The starting design is a 116-residue nanobody modelled against a 4-carboxymuconolactone decarboxylase from Actinomycetota.

Target: MSDPVHDAGMAVRREVLGDAHVDSAIERTTDFTAPFQDFITRYAWGGVWTRDGLDRRTRSAVTLATLTSLGRENEIAMHVRAALRNGLTREEIAEVLLHTSVYAGVPAANAAFAIAQEALDEEGAGT

Starting nanobody: EVQLVESGGGQVETGGSLRLSCQASGSSFSIYIMAWFRQRPGKEREFVATITQRRGITTYGSSVKGRFTISRDNAKSTVYLQMNSLKPEDTAVYYCYAYNMLSDSWGQGTQVTVSS

In silico complex, binder last:
């Protein structure tokens, strides 16, 4: 029998990050990385993102602010696209980064704005 | 500690609709995330949908998204699955599932058969 928490977590992961992203991650999974992929799906997606306490819009805003503050540039673009999927507008994403700059500093926010603009332009080209 | 009873299964033609219900008994229905799973013939049980306690945030399996709708009525301690545009591959036993951080519970299932 499949684990219902893992399966619910995978469904959330697909809705937030998109099927193509998740399919690619699954395809890259090896015996070495499989326990880590199981952990991410179960704990992050099944354990936190599934919770009722904050909606997905708010979780995306917190995620963007956290990644910006920590300088996790590789993950910012992915979560900008996820934020759009979760219902944030381009203007709201900019407000999140602007607000973050007050507390995390202008250099970190400047990097995040550049990354976000590129990701948003790519999404707009698909408009 | 929560007990779940599904109903509303049956036979329907391709393209048809069915609405499943899951009645919960016991206190505190509103503290559970409610879910539907299904087991197709010869397959492992698979995720169908969830709905969160109060905000009603829904998640769907990719094979049913756009065709199925999960909803809940906390006053009636009931969760529903509206299944539209049914296909033969939707033939399965459908299970109601309730969980939170402390406990979980399965229903006994209701059969849905979609004829071609």
């Amino acid at each position: 029998m499949s684990d219902p928490v893992h399966d619910a977590g995978m469904a959330v992961r697909r809705e937030v990050l998109g099927d193509a992203h998740v399919d690619s991650a699954i395809e890259r999974t090896t015996d070495f990385t499989a326990p880590f992929q199981d952990f991410i799906t179960r704990y992050a997606w099944g354990g936190v993102w599934t919770r009722d306490g904050l909606d997905r819009r708010t979780r995306s805003a917190v995620t963007l602010a956290t990644l910006t503050s920590l300088g996790r540039e590789n993950e910012i673009a992915m979560h900008v696209r996820a934020a759009l999927r979760n219902g944030l507008t381009r203007e709201e994403i900019a407000e999140v980064l602007l607000h973050t700059s007050v507390y995390a500093g202008v250099p970190a926010a400047n990097a995040a704005f550049a990354i976000a603009q590129e990701a948003l332009d790519e999404e707009g080209a698909g408009t | 500690e929560v007990q779940l009873v599904e109903s509303g299964g049956g036979q329907v033609e391709t393209g048809g609709s069915l609405r499943l219900s899951c009645q919960a008994s016991g206190s505190s229905f509103s503290i559970y995330i409610m879910a539907w799973f299904r087991q197709r013939p010869g397959k492992e049980r698979e995720f169908v949908a969830t709905i969160t306690q109060r905000r009603g945030i829904t998640t769907y399996g990719s094979s049913v998204k756009g065709r199925f709708t999960i909803s809940r009525d906390n006053a009636k301690s009931t969760v529903y699955l509206q299944m539209n545009s049914l296909k033969p591959e939707d033939t399965a036993v459908y299970y109601c599932y309730a969980y939170n951080m402390l406990s979980d519970s399965w229903g006994q299932g209701t059969q849905v058969t979609v004829s071609s």

Numbering runs sequentially along each chain rather than by an antibody scheme. The structures are computed, as is every verdict on whether a swap helps, hurts or preserves binding; nothing is measured.

The nanobody uses its framework to rest against the target's N-terminal helix. Its Phe37 and Trp106, along with Tyr97 of CDR3, gather around target Pro4, while its Phe47 lies over target Asp7, Ala8 and Ala11. In CDR2, residues 52 to 55 meet Asp52 in a target loop, and Ile57 rests on target Asp55. Binder Thr59 touches target Ala11, Val12 and Glu15 and hydrogen-bonds to target Arg56, and binder Lys65 forms a salt bridge with Glu15.

Each trial makes its swaps on the template, meaning the best design so far.

## Trial 1: positions 56 and 99

Gly56Arg in CDR2 and Tyr99Ile in CDR3 together reduce predicted binding sharply. The original residues only graze the target, Gly56 at Asp52 and Tyr99 at Ala8, and the variant has no reliable pose. Glycine may allow a turn that arginine strains, or isoleucine may be a poor substitute for a ring, but the effects cannot be separated.

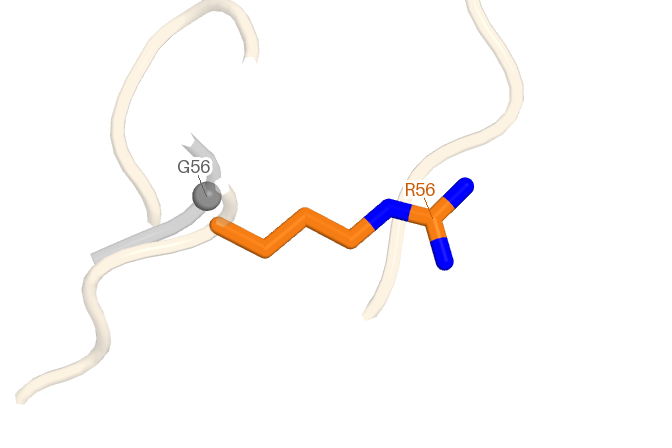
Gly56Arg laid onto the earlier pose, with the old side chain gray, the new one orange and no target residue (blue in these close-ups) near enough to draw. Dashes in these pictures mark polar contacts in a single prediction; only those that persist from model to model count as bonds in the text.

## Trial 2: position 54

Arg54Asn improves predicted binding. Both residues hydrogen-bond to target Asp52 through their backbone, and the only contact change is a lost bond from binder Arg45 to target Ser2, so the contacts do not explain the gain. A compact polar residue may simply suit this turn better. Asn54 enters the template.

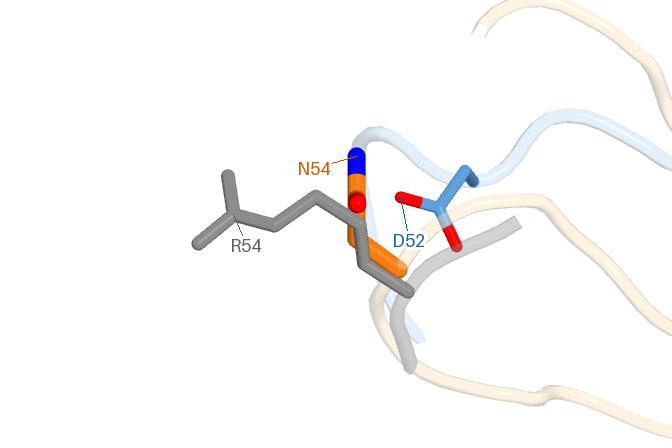
Arg54Asn beside target Asp52.

## Trial 3: position 99

Tyr99Trp is predicted to destabilize the complex greatly. Tyrosine only brushes target Ala8, and with tryptophan no dependable pose emerges. The larger ring may be hard to accommodate in this template.

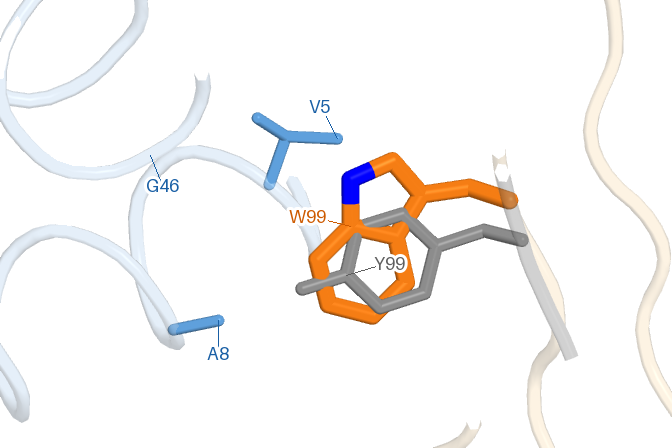
Tyr99Trp with target Val5, Ala8 and Gly46.

## Trial 4: positions 55 and 99

With Arg55Met and Tyr99Trp, predicted binding is reduced. Met55 keeps the backbone bond to target Asp52 and spreads along the loop as far as Asp55, but gives up arginine's bond to the Asp52 backbone. Trp99 packs against target Val5, Ala8 and Thr50. Meanwhile, binder Thr58 and Tyr60 lose their backbone bonds to target Arg56 and Glu15, though Thr59 gains a bond to Glu15. The added packing may come at the price of shifting the neighbouring strand.

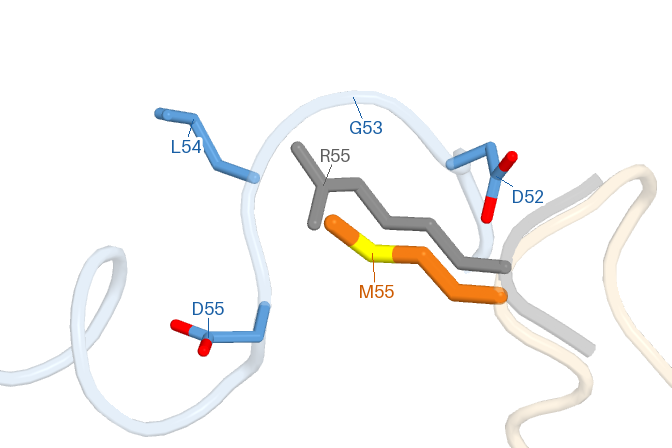
Arg55Met along target Asp52, Gly53, Leu54 and Asp55.

## Trial 5: position 52

Thr52Ser reduces predicted binding. Serine retains the hydroxyl, and with it the hydrogen bond to target Asp52. Binder Ile33 gains contact with target Thr50 and Arg51, and binder Gln53 bonds to the Asp52 backbone, while the Thr58 bond to target Arg56 disappears. Removing a methyl group seems to reseat the loop, though the contacts leave the net loss unexplained.

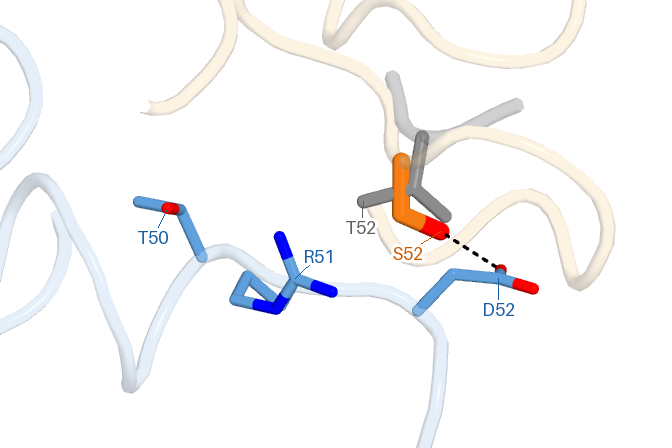
Thr52Ser near target Thr50, Arg51 and Asp52.

## Trial 6: positions 28 and 55

Ser28Asp with Arg55Met leaves predicted binding essentially unchanged, and the template stays. Position 28, in CDR1, makes no lasting target contact with either residue. Met55 again trades a hydrogen bond for wider packing along target residues 52 to 55, which suggests that a positive charge is dispensable here. The Thr58 bond is lost again, so that loss need not mean a penalty.

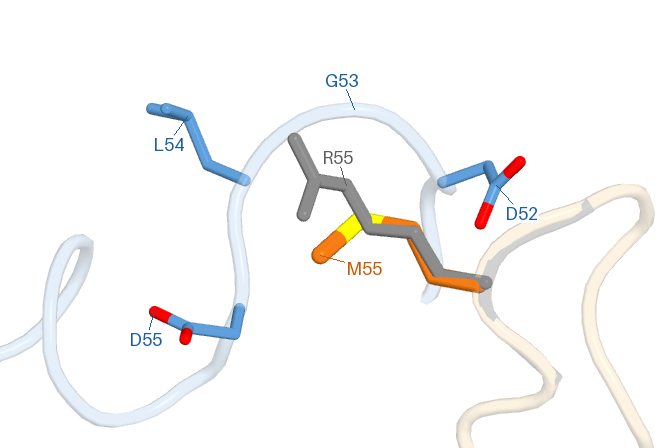
Arg55Met against target residues Asp52 through Asp55.

## Trial 7: positions 52 and 55

Thr52Asn plus Arg55Lys is predicted to destabilize the complex severely. Both original residues hydrogen-bond to target Asp52, and the variant cannot be placed with confidence. Lysine keeps the charge but lacks arginine's flat bonding group, while asparagine replaces a hydroxyl with a longer amide. Either could upset the fit.

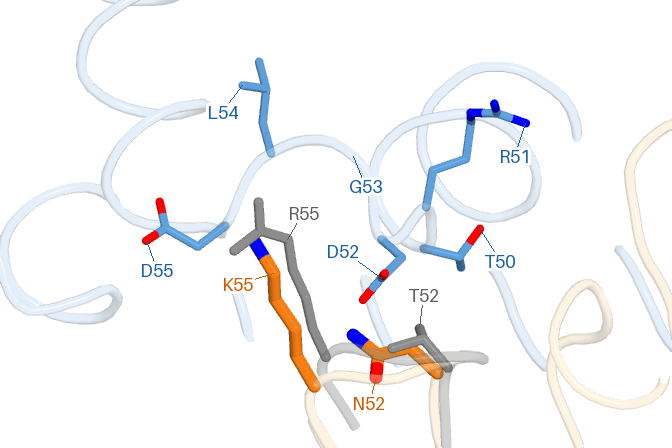
Arg55Lys and Thr52Asn beside the target stretch from Thr50 to Asp55.

## Trial 8: positions 31 and 54

Predicted binding is reduced by Ile31Thr and Asn54Arg. Neither residue at 31 steadily touches the target. Arg54 keeps the backbone bond to target Asp52, and binder Thr58 loses its bond to target Arg56. Since this reverses trial 2, the returning arginine is the likelier cause.

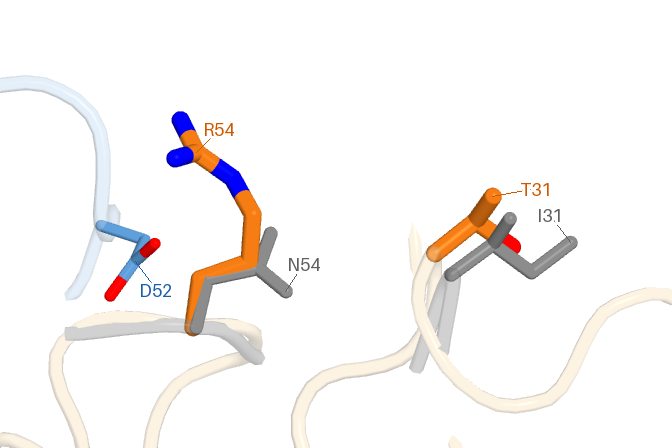
Asn54Arg and Ile31Thr, with target Asp52.

## Trial 9: positions 59 and 99

Thr59Trp and Tyr99Trp together are predicted to stabilize the complex. Trp59 gives up threonine's hydrogen bond to target Arg56 and its contact with Ala11, but now lies against Val12, Glu15, Val16, Trp49 and Arg56. A broad indole ring suits this patch, where valines and a tryptophan are flanked by long charged side chains. Trp99 only skims target Val5 and Ala8, and binder Ile57 gains contact with target Asp52.

Given how Trp99 fared earlier, Trp59 probably drives the gain, although it is never tried alone. Both tryptophans are carried forward.

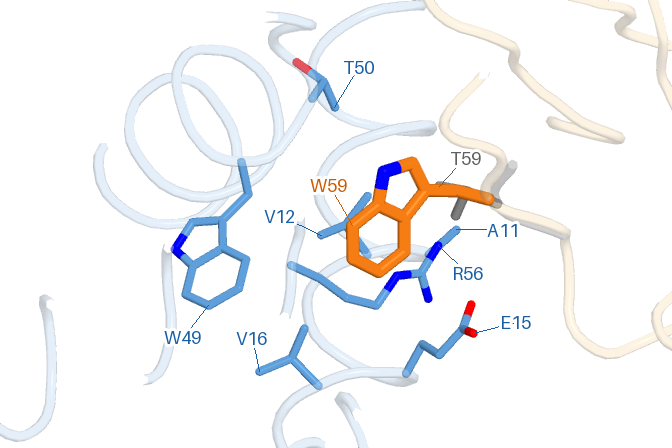
Thr59Trp among target Val12, Glu15, Val16, Trp49 and Arg56.

## Trial 10: positions 54 and 57

Asn54Arg with Ile57Leu brings a large reduction in predicted binding. In the template, Asn54 bonds to target Asp52 and Ile57 rests on Asp52 and Asp55; the variant has no trustworthy pose. Arg54 is already disfavored, and leucine's different branching may add to the cost.

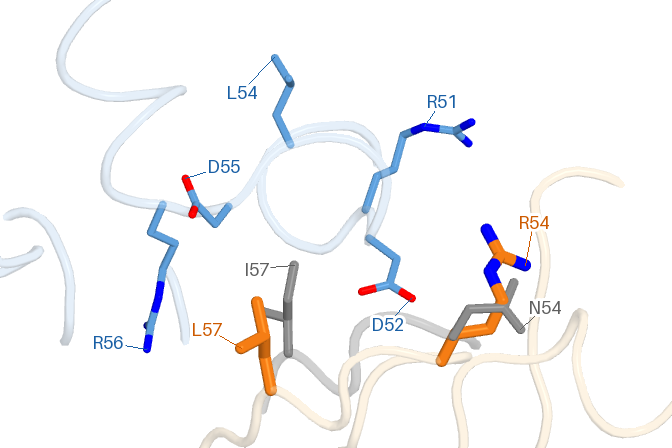
Ile57Leu and Asn54Arg near target Asp52, Asp55 and Arg56.

## Trial 11: position 53

Gln53Arg strongly reduces predicted binding. Glutamine packs against target Asp52, whereas arginine makes only a backbone hydrogen bond to it. No salt bridge forms despite the opposite charges. The lost packing may contribute, but hardly explains a drop this large.

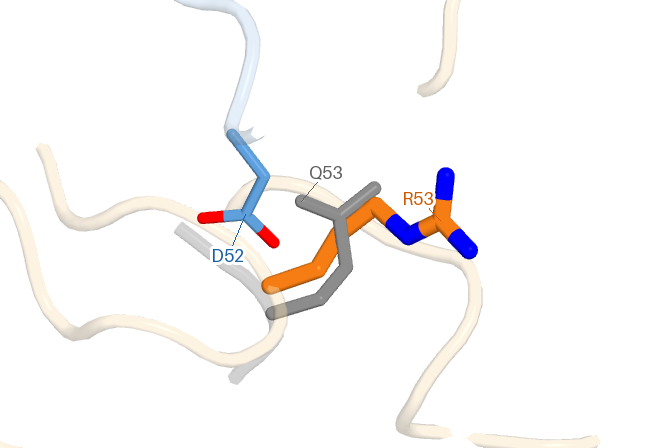
Gln53Arg next to target Asp52.

## Trial 12: positions 59 and 97

The pair Trp59Phe and Tyr97His is predicted to destabilize the complex substantially, and no convincing pose remains. Both swaps shrink a ring, one over the target's Val12, Val16 and Trp49 patch and the other against Pro4. Less nonpolar coverage at either site is a plausible cause.

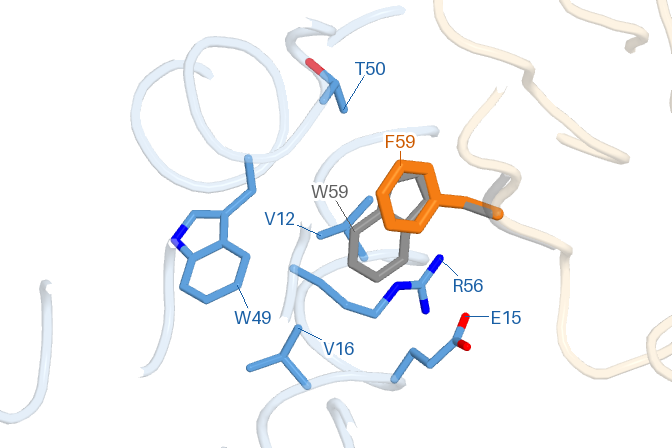
Trp59Phe laid onto the earlier pose, near target Val12, Val16, Trp49 and Arg56.

## Trial 13: positions 53 and 97

Under Gln53Arg and Tyr97Phe, predicted binding is heavily reduced. The template's contacts with target Asp52 and Pro4 cannot be followed because the new pose is too uncertain. Arg53 alone carries a large penalty, so this says little about whether Tyr97 needs its hydroxyl.

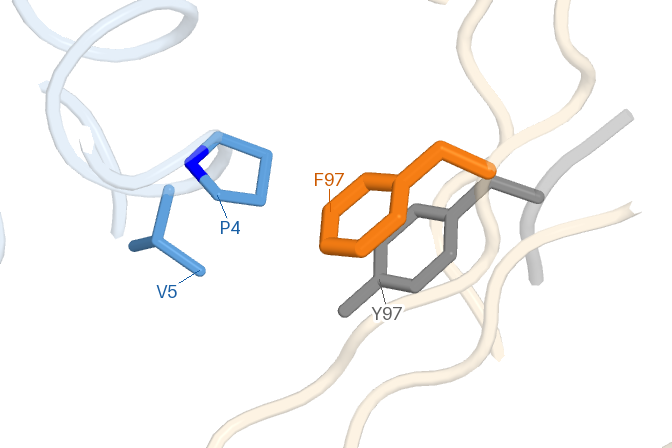
Tyr97Phe beside target Pro4 and Val5.

## Trial 14: position 99

Trp99Val greatly reduces predicted binding. Although Trp99 makes only glancing contact with target Val5 and Ala8, the valine variant has no well-defined placement. The ring may support the nanobody's own binding surface in a way that a small branched residue cannot, which would also fit Ile99 in trial 1.

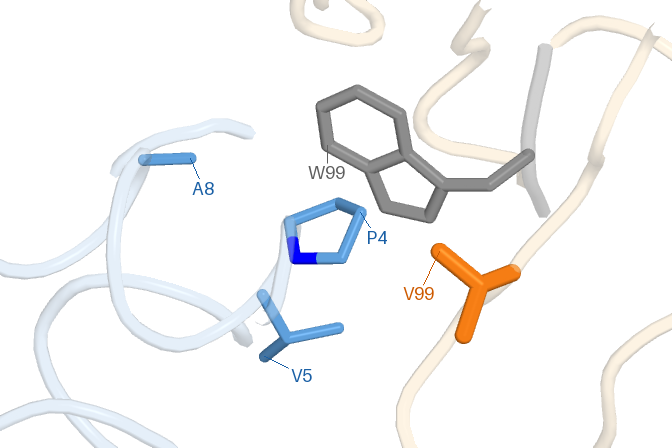
Trp99Val near target Pro4, Val5 and Ala8.

## Trial 15: positions 53 and 54

Gln53Asp and Asn54Pro are predicted to destabilize the complex. Gln53's packing and Asn54's backbone bond both dwindle to faint contact with target Asp52. Aspartate brings a like charge near that residue, and proline has no backbone NH to donate, so either could be responsible.

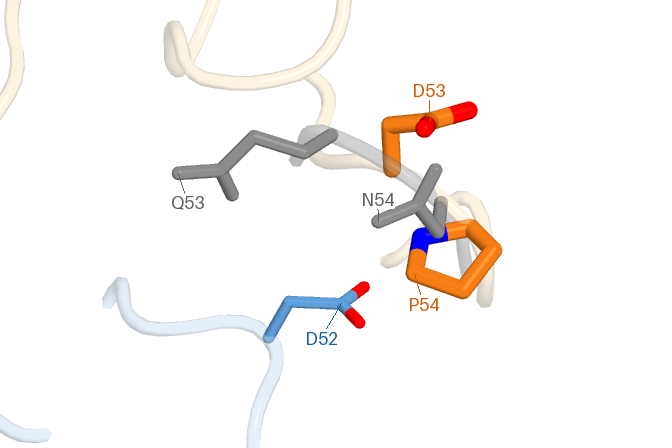
Gln53Asp and Asn54Pro beside target Asp52.

## Trial 16: positions 52 and 55

Combining Thr52Ser with Arg55Met improves predicted binding. Ser52 preserves the hydrogen bond to target Asp52. Met55 keeps its backbone bond and its packing on Asp52 and Gly53, losing arginine's bond to the target backbone. Binder Gln53 now bonds to that backbone and Asn54 adds a bond to Asp52. Binder Ile33 also reaches target Thr50, while Ile57 lets go of Asp52.

Neither swap helped in earlier trials, so the gain probably depends on their pairing or on the tryptophans now present. Both are kept.

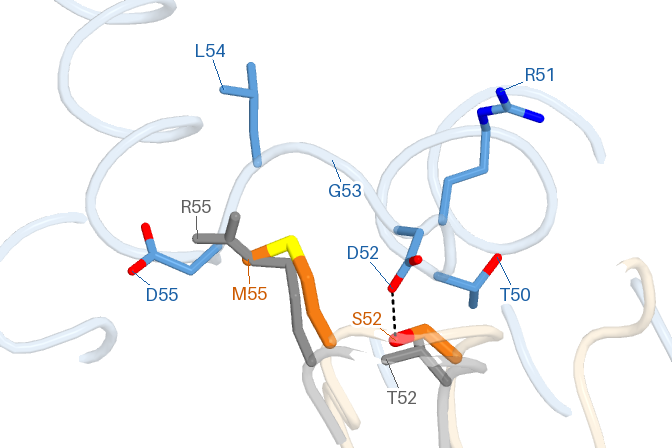
Arg55Met and Thr52Ser along target Thr50 to Asp55.

## The resulting design

The best design overall comes from trial 16 and carries Thr52Ser, Arg54Asn, Arg55Met, Thr59Trp and Tyr99Trp.

Final nanobody: EVQLVESGGGQVETGGSLRLSCQASGSSFSIYIMAWFRQRPGKEREFVATISQNMGITWYGSSVKGRFTISRDNAKSTVYLQMNSLKPEDTAVYYCYAWNMLSDSWGQGTQVTVSS

Its predicted binding is greatly improved over the start, with moderate confidence in the modelled interface. Here Trp59 also touches target Thr50 and bonds to the backbone of target Trp49, and Trp99 packs against target Val5 and Gly46.

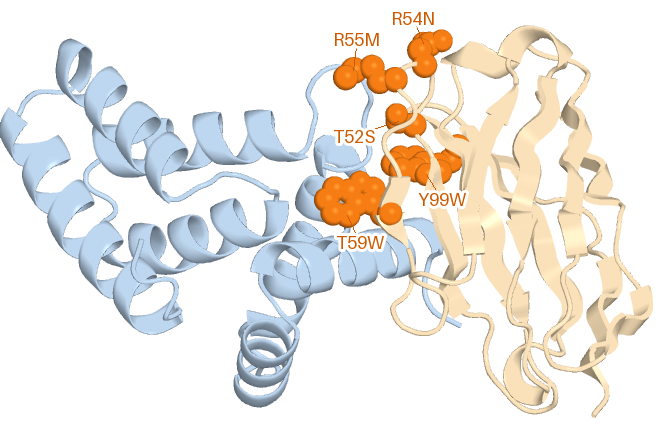
The whole final complex, with the target pale blue, the binder pale orange and the side chains that differ from the start as orange spheres.

## What this target wants

Around target Asp52, the predictions favor neutral hydrogen-bonding residues: a small hydroxyl at binder position 52, glutamine at 53 and asparagine at 54. Methionine at 55 works well with Ser52 once both tryptophans are present. On the target patch formed by Val12, Val16 and Trp49, they favor a large aromatic, Trp59. Position 99 appears to need a ring, with tryptophan favored only alongside Trp59.

Binder Phe37, Tyr97 and Trp106 around target Pro4, Phe47 on the same helix, Ile57 on target Asp55 and the Lys65 salt bridge to target Glu15 all persist, though none is tested alone.

The predictions argue against arginine at 53 or 54, however inviting the nearby aspartate looks, and against valine at 99. Arg56, Leu57, Asn52, Lys55, Asp53, Pro54, Phe59 and His97 in the binder also warrant caution, but each appears only in a paired swap, so its own cost is uncertain.